The target was PCu(A)C, a copper chaperone from Alphaproteobacteria. Its binding site combined an exposed, methionine-rich strand edge with an adjoining, largely nonpolar patch bordered by charged residues.

Target sequence: MKKIIIALMMLASFQSVSSAQENKIVISNQWARPILVAGRPGGAYFKIENKGNTADKLMSVTSTASPRLEIHEHTMKDGVMKMSQVDYIEIGPGENVELKPGGYHIMIFDTATQYKDGDQIDLTLHFEKAGAITKTVNVTSTAPTSEN

Starting minibinder, 93 residues: EKVLKVVEYPAKNETMRYRIGEKVAIVDVNFKKEPTKKDIYIALEDAKKILLFLFLDLKKVQVRGVKRDGRKVRFYLQLVKEGDDENEPVDFQ

Folding the sequences together gives this model.
Amino acid sequence: MKKIIIALMMLASFQSVSSAQENKIVISNQWARPILVAGRPGGAYFKIENKGNTADKLMSVTSTASPRLEIHEHTMKDGVMKMSQVDYIEIGPGENVELKPGGYHIMIFDTATQYKDGDQIDLTLHFEKAGAITKTVNVTSTAPTSEN
Amino acid sequence: EKVLKVVEYPAKNETMRYRIGEKVAIVDVNFKKEPTKKDIYIALEDAKKILLFLFLDLKKVQVRGVKRDGRKVRFYLQLVKEGDDENEPVDFQ
Repeated sequence: MKKIIIALMMLASFQSVSSAQENKIVISNQWARPILVAGRPGGAYFKIENKGNTADKLMSVTSTASPRLEIHEHTMKDGVMKMSQVDYIEIGPGENVELKPGGYHIMIFDTATQYKDGDQIDLTLHFEKAGAITKTVNVTSTAPTSEN
Repeated sequence: EKVLKVVEYPAKNETMRYRIGEKVAIVDVNFKKEPTKKDIYIALEDAKKILLFLFLDLKKVQVRGVKRDGRKVRFYLQLVKEGDDENEPVDFQ
């Protein structure tokens, strides 16, 4: 009789630990293009990793640098670039989405100032489930390429 | 001049097709409904912003002409880089 009670308590403890992984979003490789004239459109990029067990969505991005940021996608079809504003980016459980030139990106509109190489822009990423995640992104004049 | 890049931008109220050369771009706008003057102005400003986003070396985008035929509007745009003479004639094909 007493040995059965101990086994049940240990089982309950293991169940608690497994639920801690449900909504884990990791943001890395964040950077932004220079905005060399105030109000000129800019771009920001980052990698989204969903280490949780449920899908999530990046619904919007905000910044103190701009009143208007939009999620955009570039695709190629028959040698033609197609540009689209999208409502969200979905990230499945265990999946990665990388925002990069020629793919998904954040458009930054109507900044009040310039942003040069070495400056920083704070981005707040609004996820449907994970909520708000704020990252400081560095402004760099050249996106990383094999050509340097 | 030759077309170096083609971009399509479908949006809620219009679709834009950009034919982009070295010194000029021609932007064809197909509105879903008969556009007002305000609609055309907004589309023009959006087209300029998109070109400035796509080409970091541009100083500005200068409007050289606008043609309208019903729901279709065409922008003739000069792509001005630092050091260019913006008053020099440009060739649209």

The binder's first strand paired with the target backbone at Met81 and Met83. Its first helix set Phe53 against target Arg33, Pro41, Gly42, His105 and Met107, and Lys49 against target Pro41 and Asp110. All structures and changes in binding described here were predicted by computation, and none was measured.

## Variant 1: V6Y/K49Y

Predicted affinity was far lower with V6Y/K49Y than for the starting design. Binder Val6 had rested on target Val80, while Lys49 had formed a salt bridge to target Asp110 that tyrosine cannot make. The variant could not be placed reliably on the target, leaving the responsible mutation uncertain.

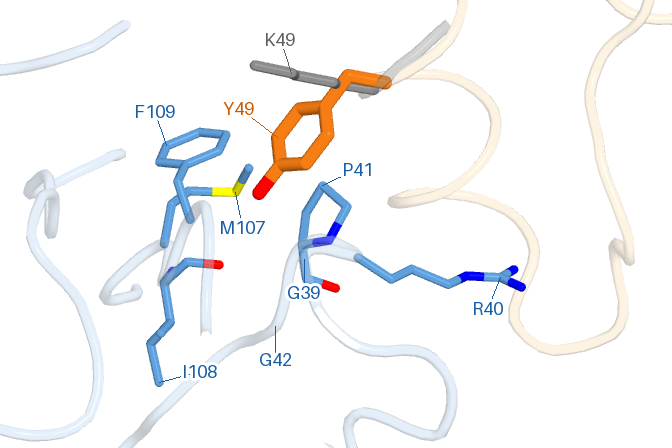
K49Y is overlaid on the earlier design's pose near target Pro41, Met107 and Phe109, with the old side chain gray, the new one orange and target residues blue. The close-ups each come from a single predicted structure, whose polar contacts are dashed; only those that persist from model to model count as bonds in the text.

## Variant 2: E14M/L58I

E14M/L58I was expected to give a stronger binder and became the best design so far. Binder position 14 made no lasting contact, and Ile58 kept leucine's backbone hydrogen bond to target Arg40. Elsewhere, binder Asp46 gained a salt bridge to target Arg68, and Lys49 and Phe53 reached target Phe109 and Met83, respectively. Binder Val7 and Leu54 eased away from target Met83, as did Leu56 from target Arg33. The benefit may have come from this resettling, which could not be assigned to either mutation.

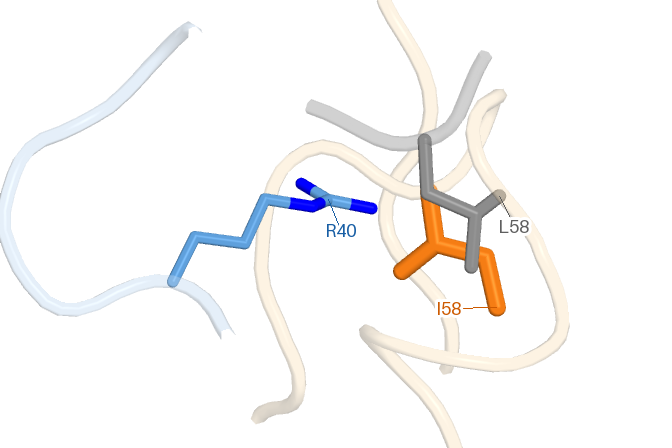
L58I is shown beside target Arg40.

## Variant 3: Y9F/L56E

Adding Y9F/L56E was predicted to be damaging. Binder Phe9 retained tyrosine's contacts with target His72 and Met83. Glu56 formed a salt bridge to target Arg33, which leucine had only grazed. These contacts did not explain the loss, although an exposed ion pair does not always repay the cost of displacing water.

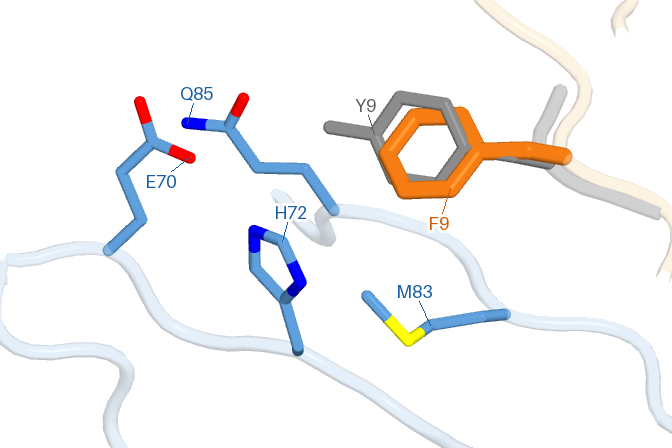
Y9F is shown with target Glu70, His72, Met83 and Gln85.

## Variant 4: V24N/K49Q

With V24N/K49Q, predicted affinity was lower. Binder Gln49 still touched target Pro41 but lost lysine's packing against Phe109 and its salt bridge to Asp110, suggesting that a long, positive side chain suited this spot. Binder position 24 lay outside the interface, though asparagine there might have destabilized its strand.

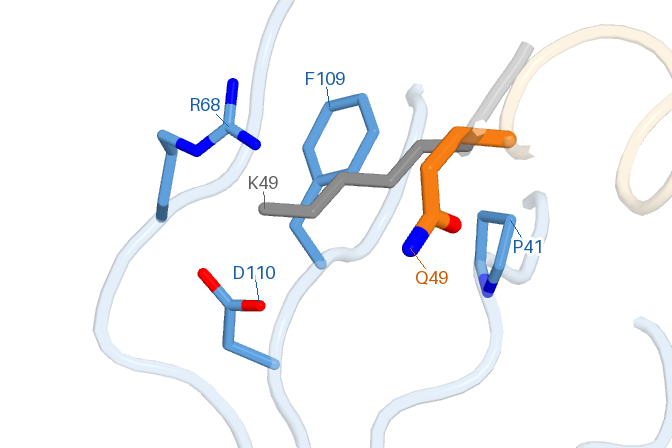
K49Q is shown among target Pro41, Arg68, Phe109 and Asp110.

## Variant 5: K49R/F55S

The K49R/F55S variant was expected to be a much weaker binder. No dependable bound arrangement emerged. Arginine kept the charge of binder Lys49, but its broader tip may have fitted poorly near target Asp110 and the similarly positive Arg68. Alternatively, serine may have loosened the binder loop where the Phe55 backbone had bonded to target Arg40.

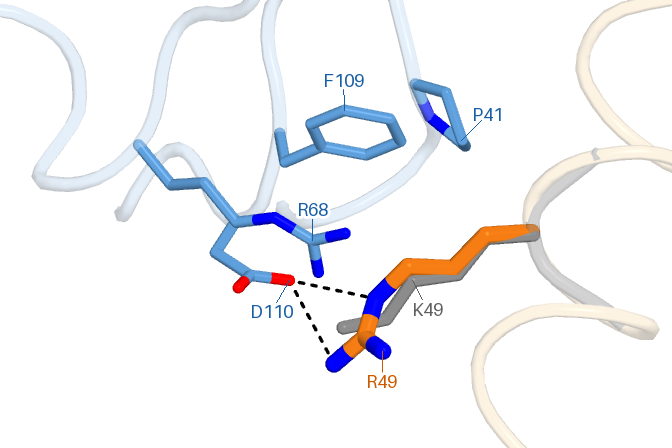
K49R is shown with target Pro41, Arg68, Phe109 and Asp110.

## Variant 6: L52F/L54V

L52F/L54V lowered predicted affinity. Binder Phe52 still lay against target Arg40 but lacked leucine's backbone hydrogen bond to it. Binder Phe55 also lost its bond to that arginine, while Lys59 gained one. Val54 settled on target Met81, which leucine had only brushed. Disturbed bonding around Arg40 was a plausible cause, though the mutations were not separated.

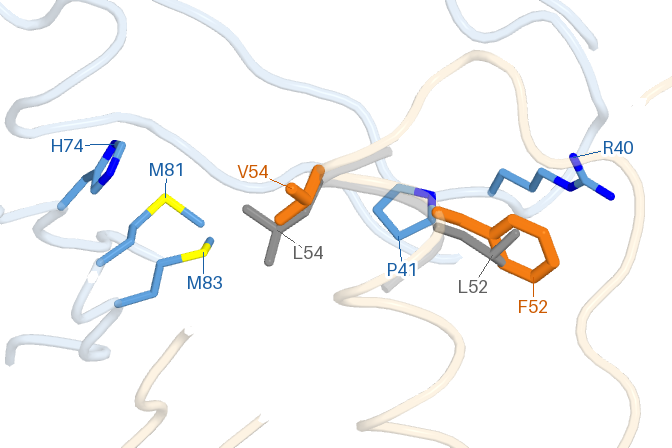
L52F/L54V is shown near target Arg40, Pro41, His74, Met81 and Met83.

## Variant 7: F53H/L54H

F53H/L54H was predicted to be severely damaging. Binder Phe53 had nestled among target Pro41, Gly42, Met83, His105 and Met107, with Leu54 at the edge of the methionine surface. The variant's position on the target was unresolved, but two polar imidazoles were probably poor substitutes in such nonpolar surroundings.

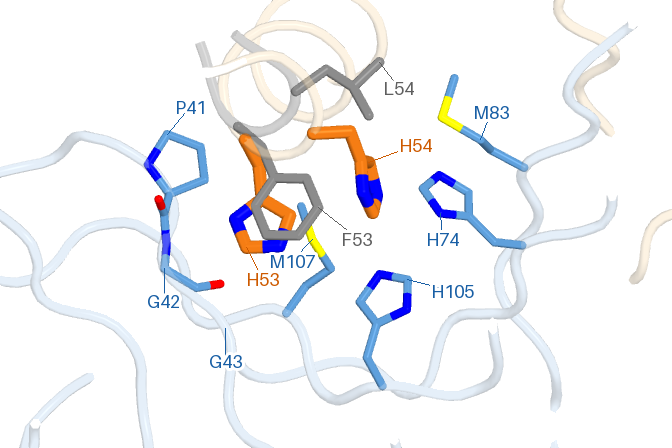
F53H/L54H is shown with target Pro41, Gly42, His74, Met83, His105 and Met107.

## Variant 8: V7W/L54F

Predicted affinity was essentially unchanged by V7W/L54F, which was not carried forward. Binder Trp7 extended from target Met81 to Met83, and Phe54 turned glancing contacts with target His74, Met81 and Met83 into closer packing. Meanwhile, binder Phe53 exchanged target Met83 for Gly43. The surface appeared to have room for larger hydrophobic groups without rewarding them.

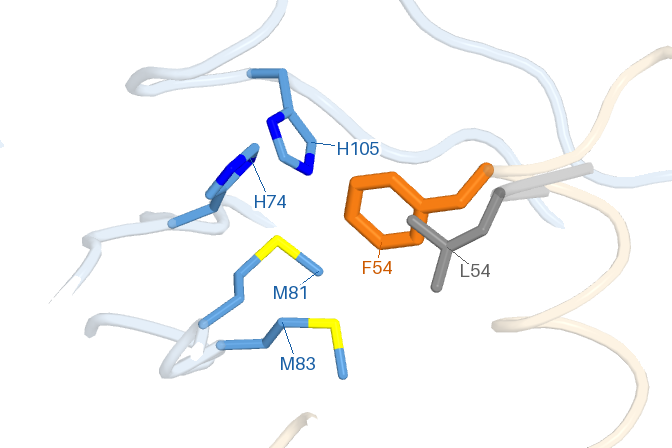
L54F is shown against target His74, Met81, Met83 and His105.

## Variant 9: P10V/A11G

Predicted affinity was far higher with P10V/A11G, and these mutations joined E14M/L58I in the best design so far. Binder Pro10 had simply leaned on target Lys82, whereas Val10 made backbone hydrogen bonds with target Met83 and Gln85 and packed against Ser84. Binder Lys12 also reached target Gln85, although Val6 lost its bond to target Met81.

Proline lacks an amide hydrogen, so its replacement by a strand-favoring residue probably let the pairing extend. Gly11 made no stable contact but may have helped the adjoining binder loop adjust, and its share of the gain remained unknown.

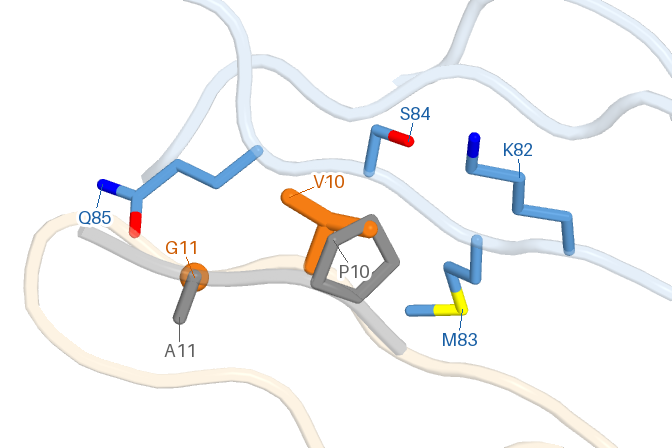
P10V/A11G is shown alongside target Lys82, Met83, Ser84 and Gln85.

## Variant 10: Y9F/I40V

Y9F/I40V was predicted to be tolerated, without a gain, and was not retained. Binder Phe9 covered target His72 and Met83 as tyrosine had, and position 40 stayed clear of the target. The hydroxyl therefore seemed dispensable. This pointed toward L56E as the liability in variant 3, although that variant had a different parent.

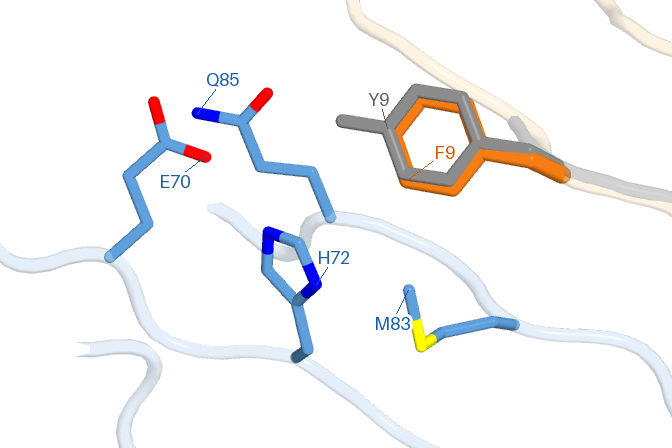
Y9F is shown near target Glu70, His72, Met83 and Gln85.

## Variant 11: V6R/Y9F

V6R/Y9F was expected to bind about as well as the best design so far, which stayed in place. Binder Arg6 kept the contact with target Val80 and restored the backbone bond to Met81, while Phe9 preserved the ring contacts. Binder Glu8 lost its packing against target Val80 and Lys82, so small gains and losses may have cancelled.

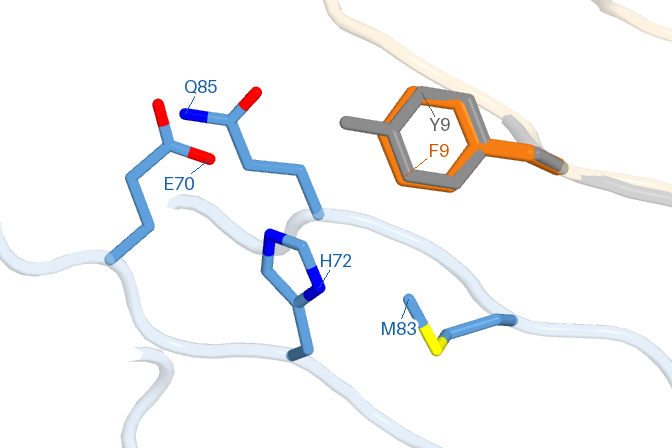
Target Glu70, His72, Met83 and Gln85 are drawn around Y9F.

## Variant 12: L54H/K59Q

L54H/K59Q was expected to yield a weaker binder. Binder His54 met target Met83 where leucine had met Met81, and Val7 also gained contact with Met83. Binder position 59 remained only marginally in reach of target Arg40. As in variant 7, a polar ring beside the methionines may have been unfavorable, though an effect of K59Q could not be excluded.

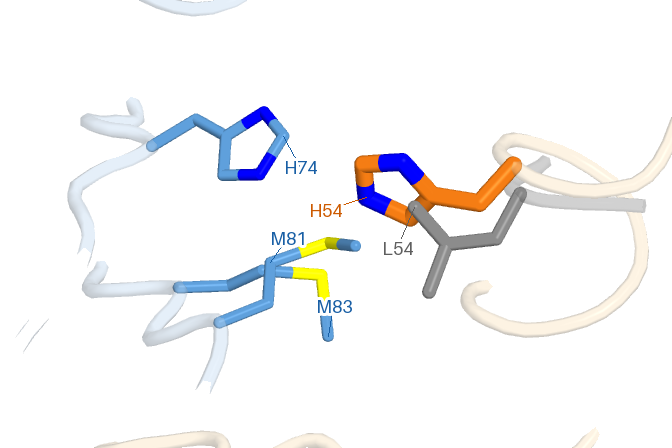
L54H is shown beside target His74, Met81 and Met83.

## Variant 13: V6R/I42N

V6R/I42N left predicted affinity about the same and was set aside. Binder Arg6 lay on target Val80 as valine had, presumably through its aliphatic stem, while Glu8 lost contact with that residue. Neither isoleucine nor asparagine at binder position 42 engaged the target.

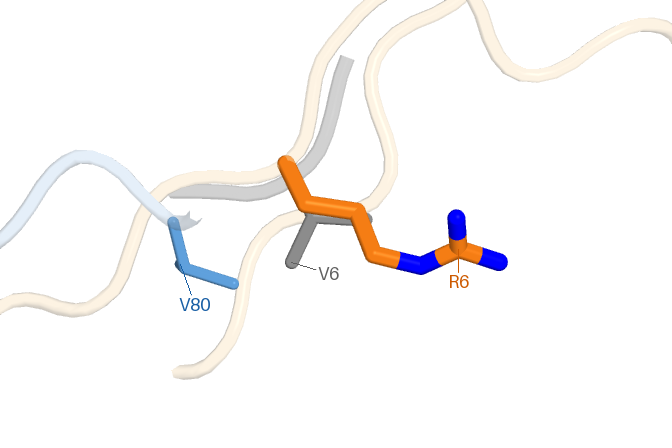
V6R is shown next to target Val80.

## Variant 14: V6R/N30V

The V6R/N30V pair was predicted to be neutral and was not adopted. Binder Arg6 touched target Val80 and regained the backbone bond to Met81, Glu8 again slipped off Val80, and position 30 lay away from the interface. The Arg6 variants fared alike with or without the Met81 bond, suggesting that this end of the pairing mattered little.

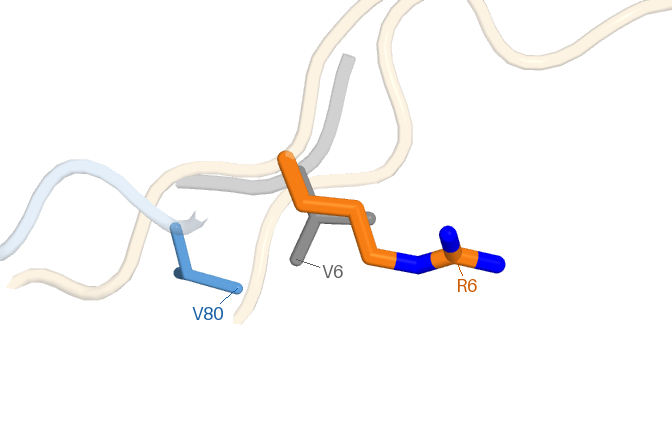
Target Val80 is drawn with V6R.

## Variant 15: V7R/Y9L

Predicted affinity fell sharply with V7R/Y9L. Binder Leu9 kept target Met83 but no longer reached His72. Arg7 packed more closely on target Met81 than valine had, yet binder Leu54 lost that methionine and Lys12 lost target Gln85. Removing the aromatic ring was a likely cause, although a new charge beside Met81 could also have contributed.

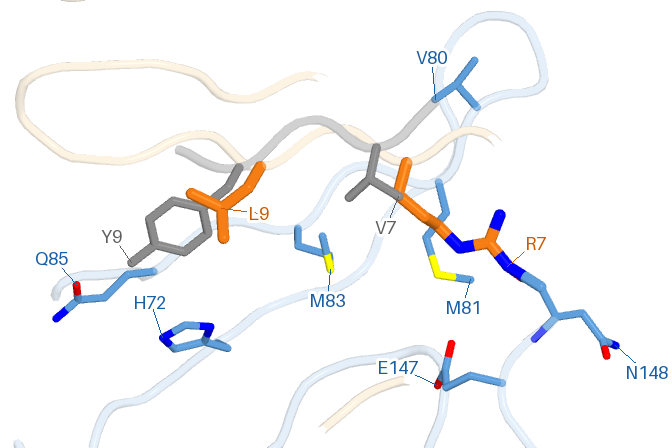
V7R/Y9L is shown with target His72, Val80, Met81, Met83 and Gln85.

## Variant 16: Y9F/K37E

Y9F/K37E made no appreciable difference to predicted affinity and was not kept. Binder Phe9 once more contacted both His72 and Met83 of the target, consistent with the ring being the useful part of tyrosine. The charge reversal at binder position 37 fell outside the contact surface.

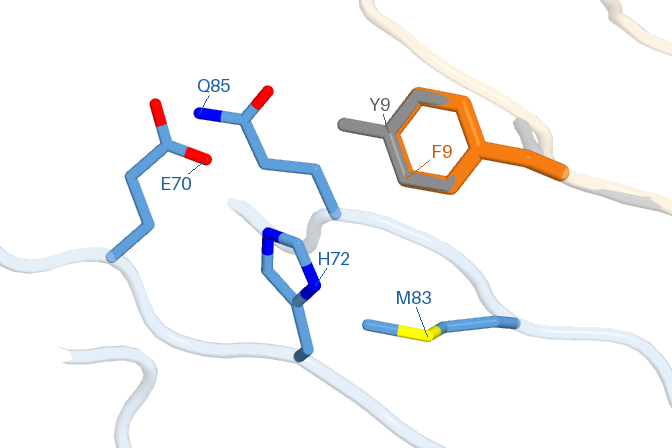
Y9F is shown among target Glu70, His72, Met83 and Gln85.

## Variant 17: V7N/E8Y

V7N/E8Y was predicted to be damaging. Binder Tyr8 preserved glutamate's packing and its backbone bonds to target Met81 and Met83. Asn7 gained a backbone bond to target Met81 and took over the Val80 contact from binder Val6. The contacts offered no clear explanation, but asparagine's low strand propensity or the loss of negative charge near target Lys82 may have mattered.

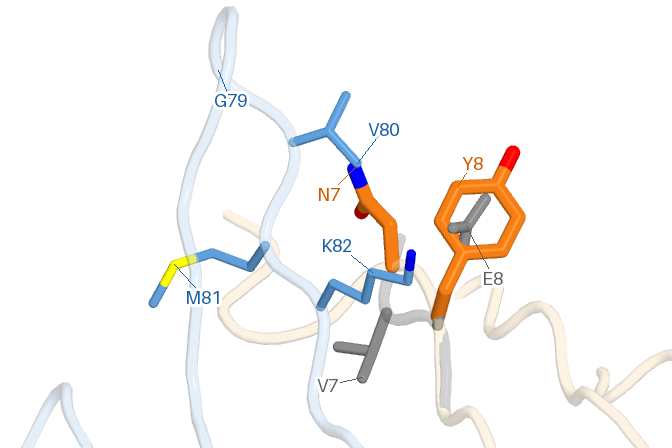
V7N/E8Y is shown along target Gly79, Val80, Met81 and Lys82.

## Variant 18: Y9I/D46E

A much weaker binder was expected from Y9I/D46E. Binder Glu46 maintained the salt bridge to target Arg68, whereas Ile9 held target Met83 but lost His72. Binder Val10 lost its packing on target Ser84 and its bond to Gln85. New links from binder Val6 and Glu8 to target Met81 and Lys82 evidently did not compensate. Together with variant 15, this suggested that an aromatic ring at position 9 steadied the strand near target Gln85.

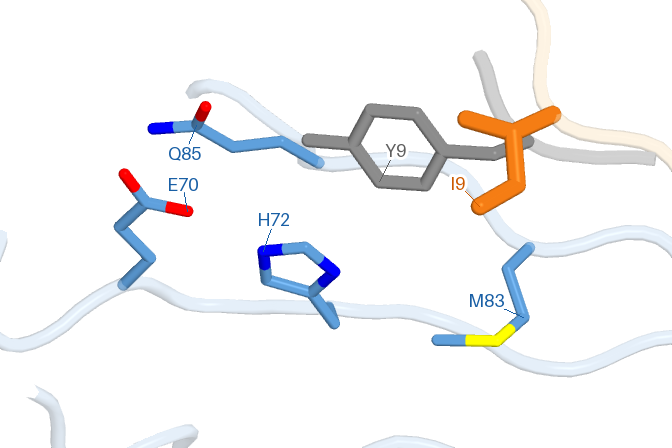
Y9I is shown with target Glu70, His72, Met83 and Gln85.

## The resulting design and the target's preferences

The best design overall was variant 9, carrying P10V/A11G/E14M/L58I. Its predicted affinity was far higher than that of the starting design, and its interface was modelled with confidence.

Final sequence: EKVLKVVEYVGKNMTMRYRIGEKVAIVDVNFKKEPTKKDIYIALEDAKKILLFLFLDIKKVQVRGVKRDGRKVRFYLQLVKEGDDENEPVDFQ

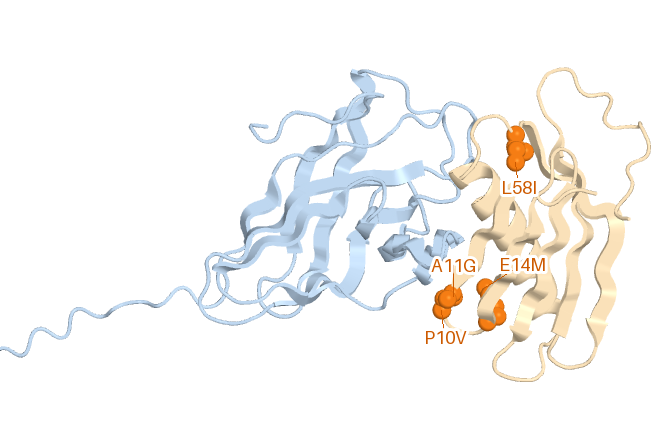
The final complex is shown with the target pale blue, the binder pale orange and the side chains that differ from the start as orange spheres.

The predictions favored a binder strand paired with target Met81, Met83 and Gln85 through the backbones of positions 8 and 10. The largest gain came with valine in place of proline at position 10, together with glycine at 11. In that design, binder Lys12 also lay against target Gln85 and formed a salt bridge to Asp87. At binder position 9, tyrosine or phenylalanine spanned target His72 and Met83, whereas variants with leucine or isoleucine fared far worse. Position 6 accepted either valine or arginine.

On the binder helix, the predictions favored keeping Phe53 on the patch around target Pro41 and Met107, and a hydrophobic residue such as leucine or phenylalanine at position 54. Complementary charges flanked this patch, with binder Lys49 facing target Asp110 and Asp46 facing target Arg68, while the backbones of binder residues 52, 55 and 58 held target Arg40. Variants that replaced Lys49, disturbed those backbone bonds, or put polar residues at binder positions 7, 53 or 54 were disfavored, and extra bulk over the methionines brought no predicted gain. Because every variant carried two mutations, these preferences for individual positions remained inferences.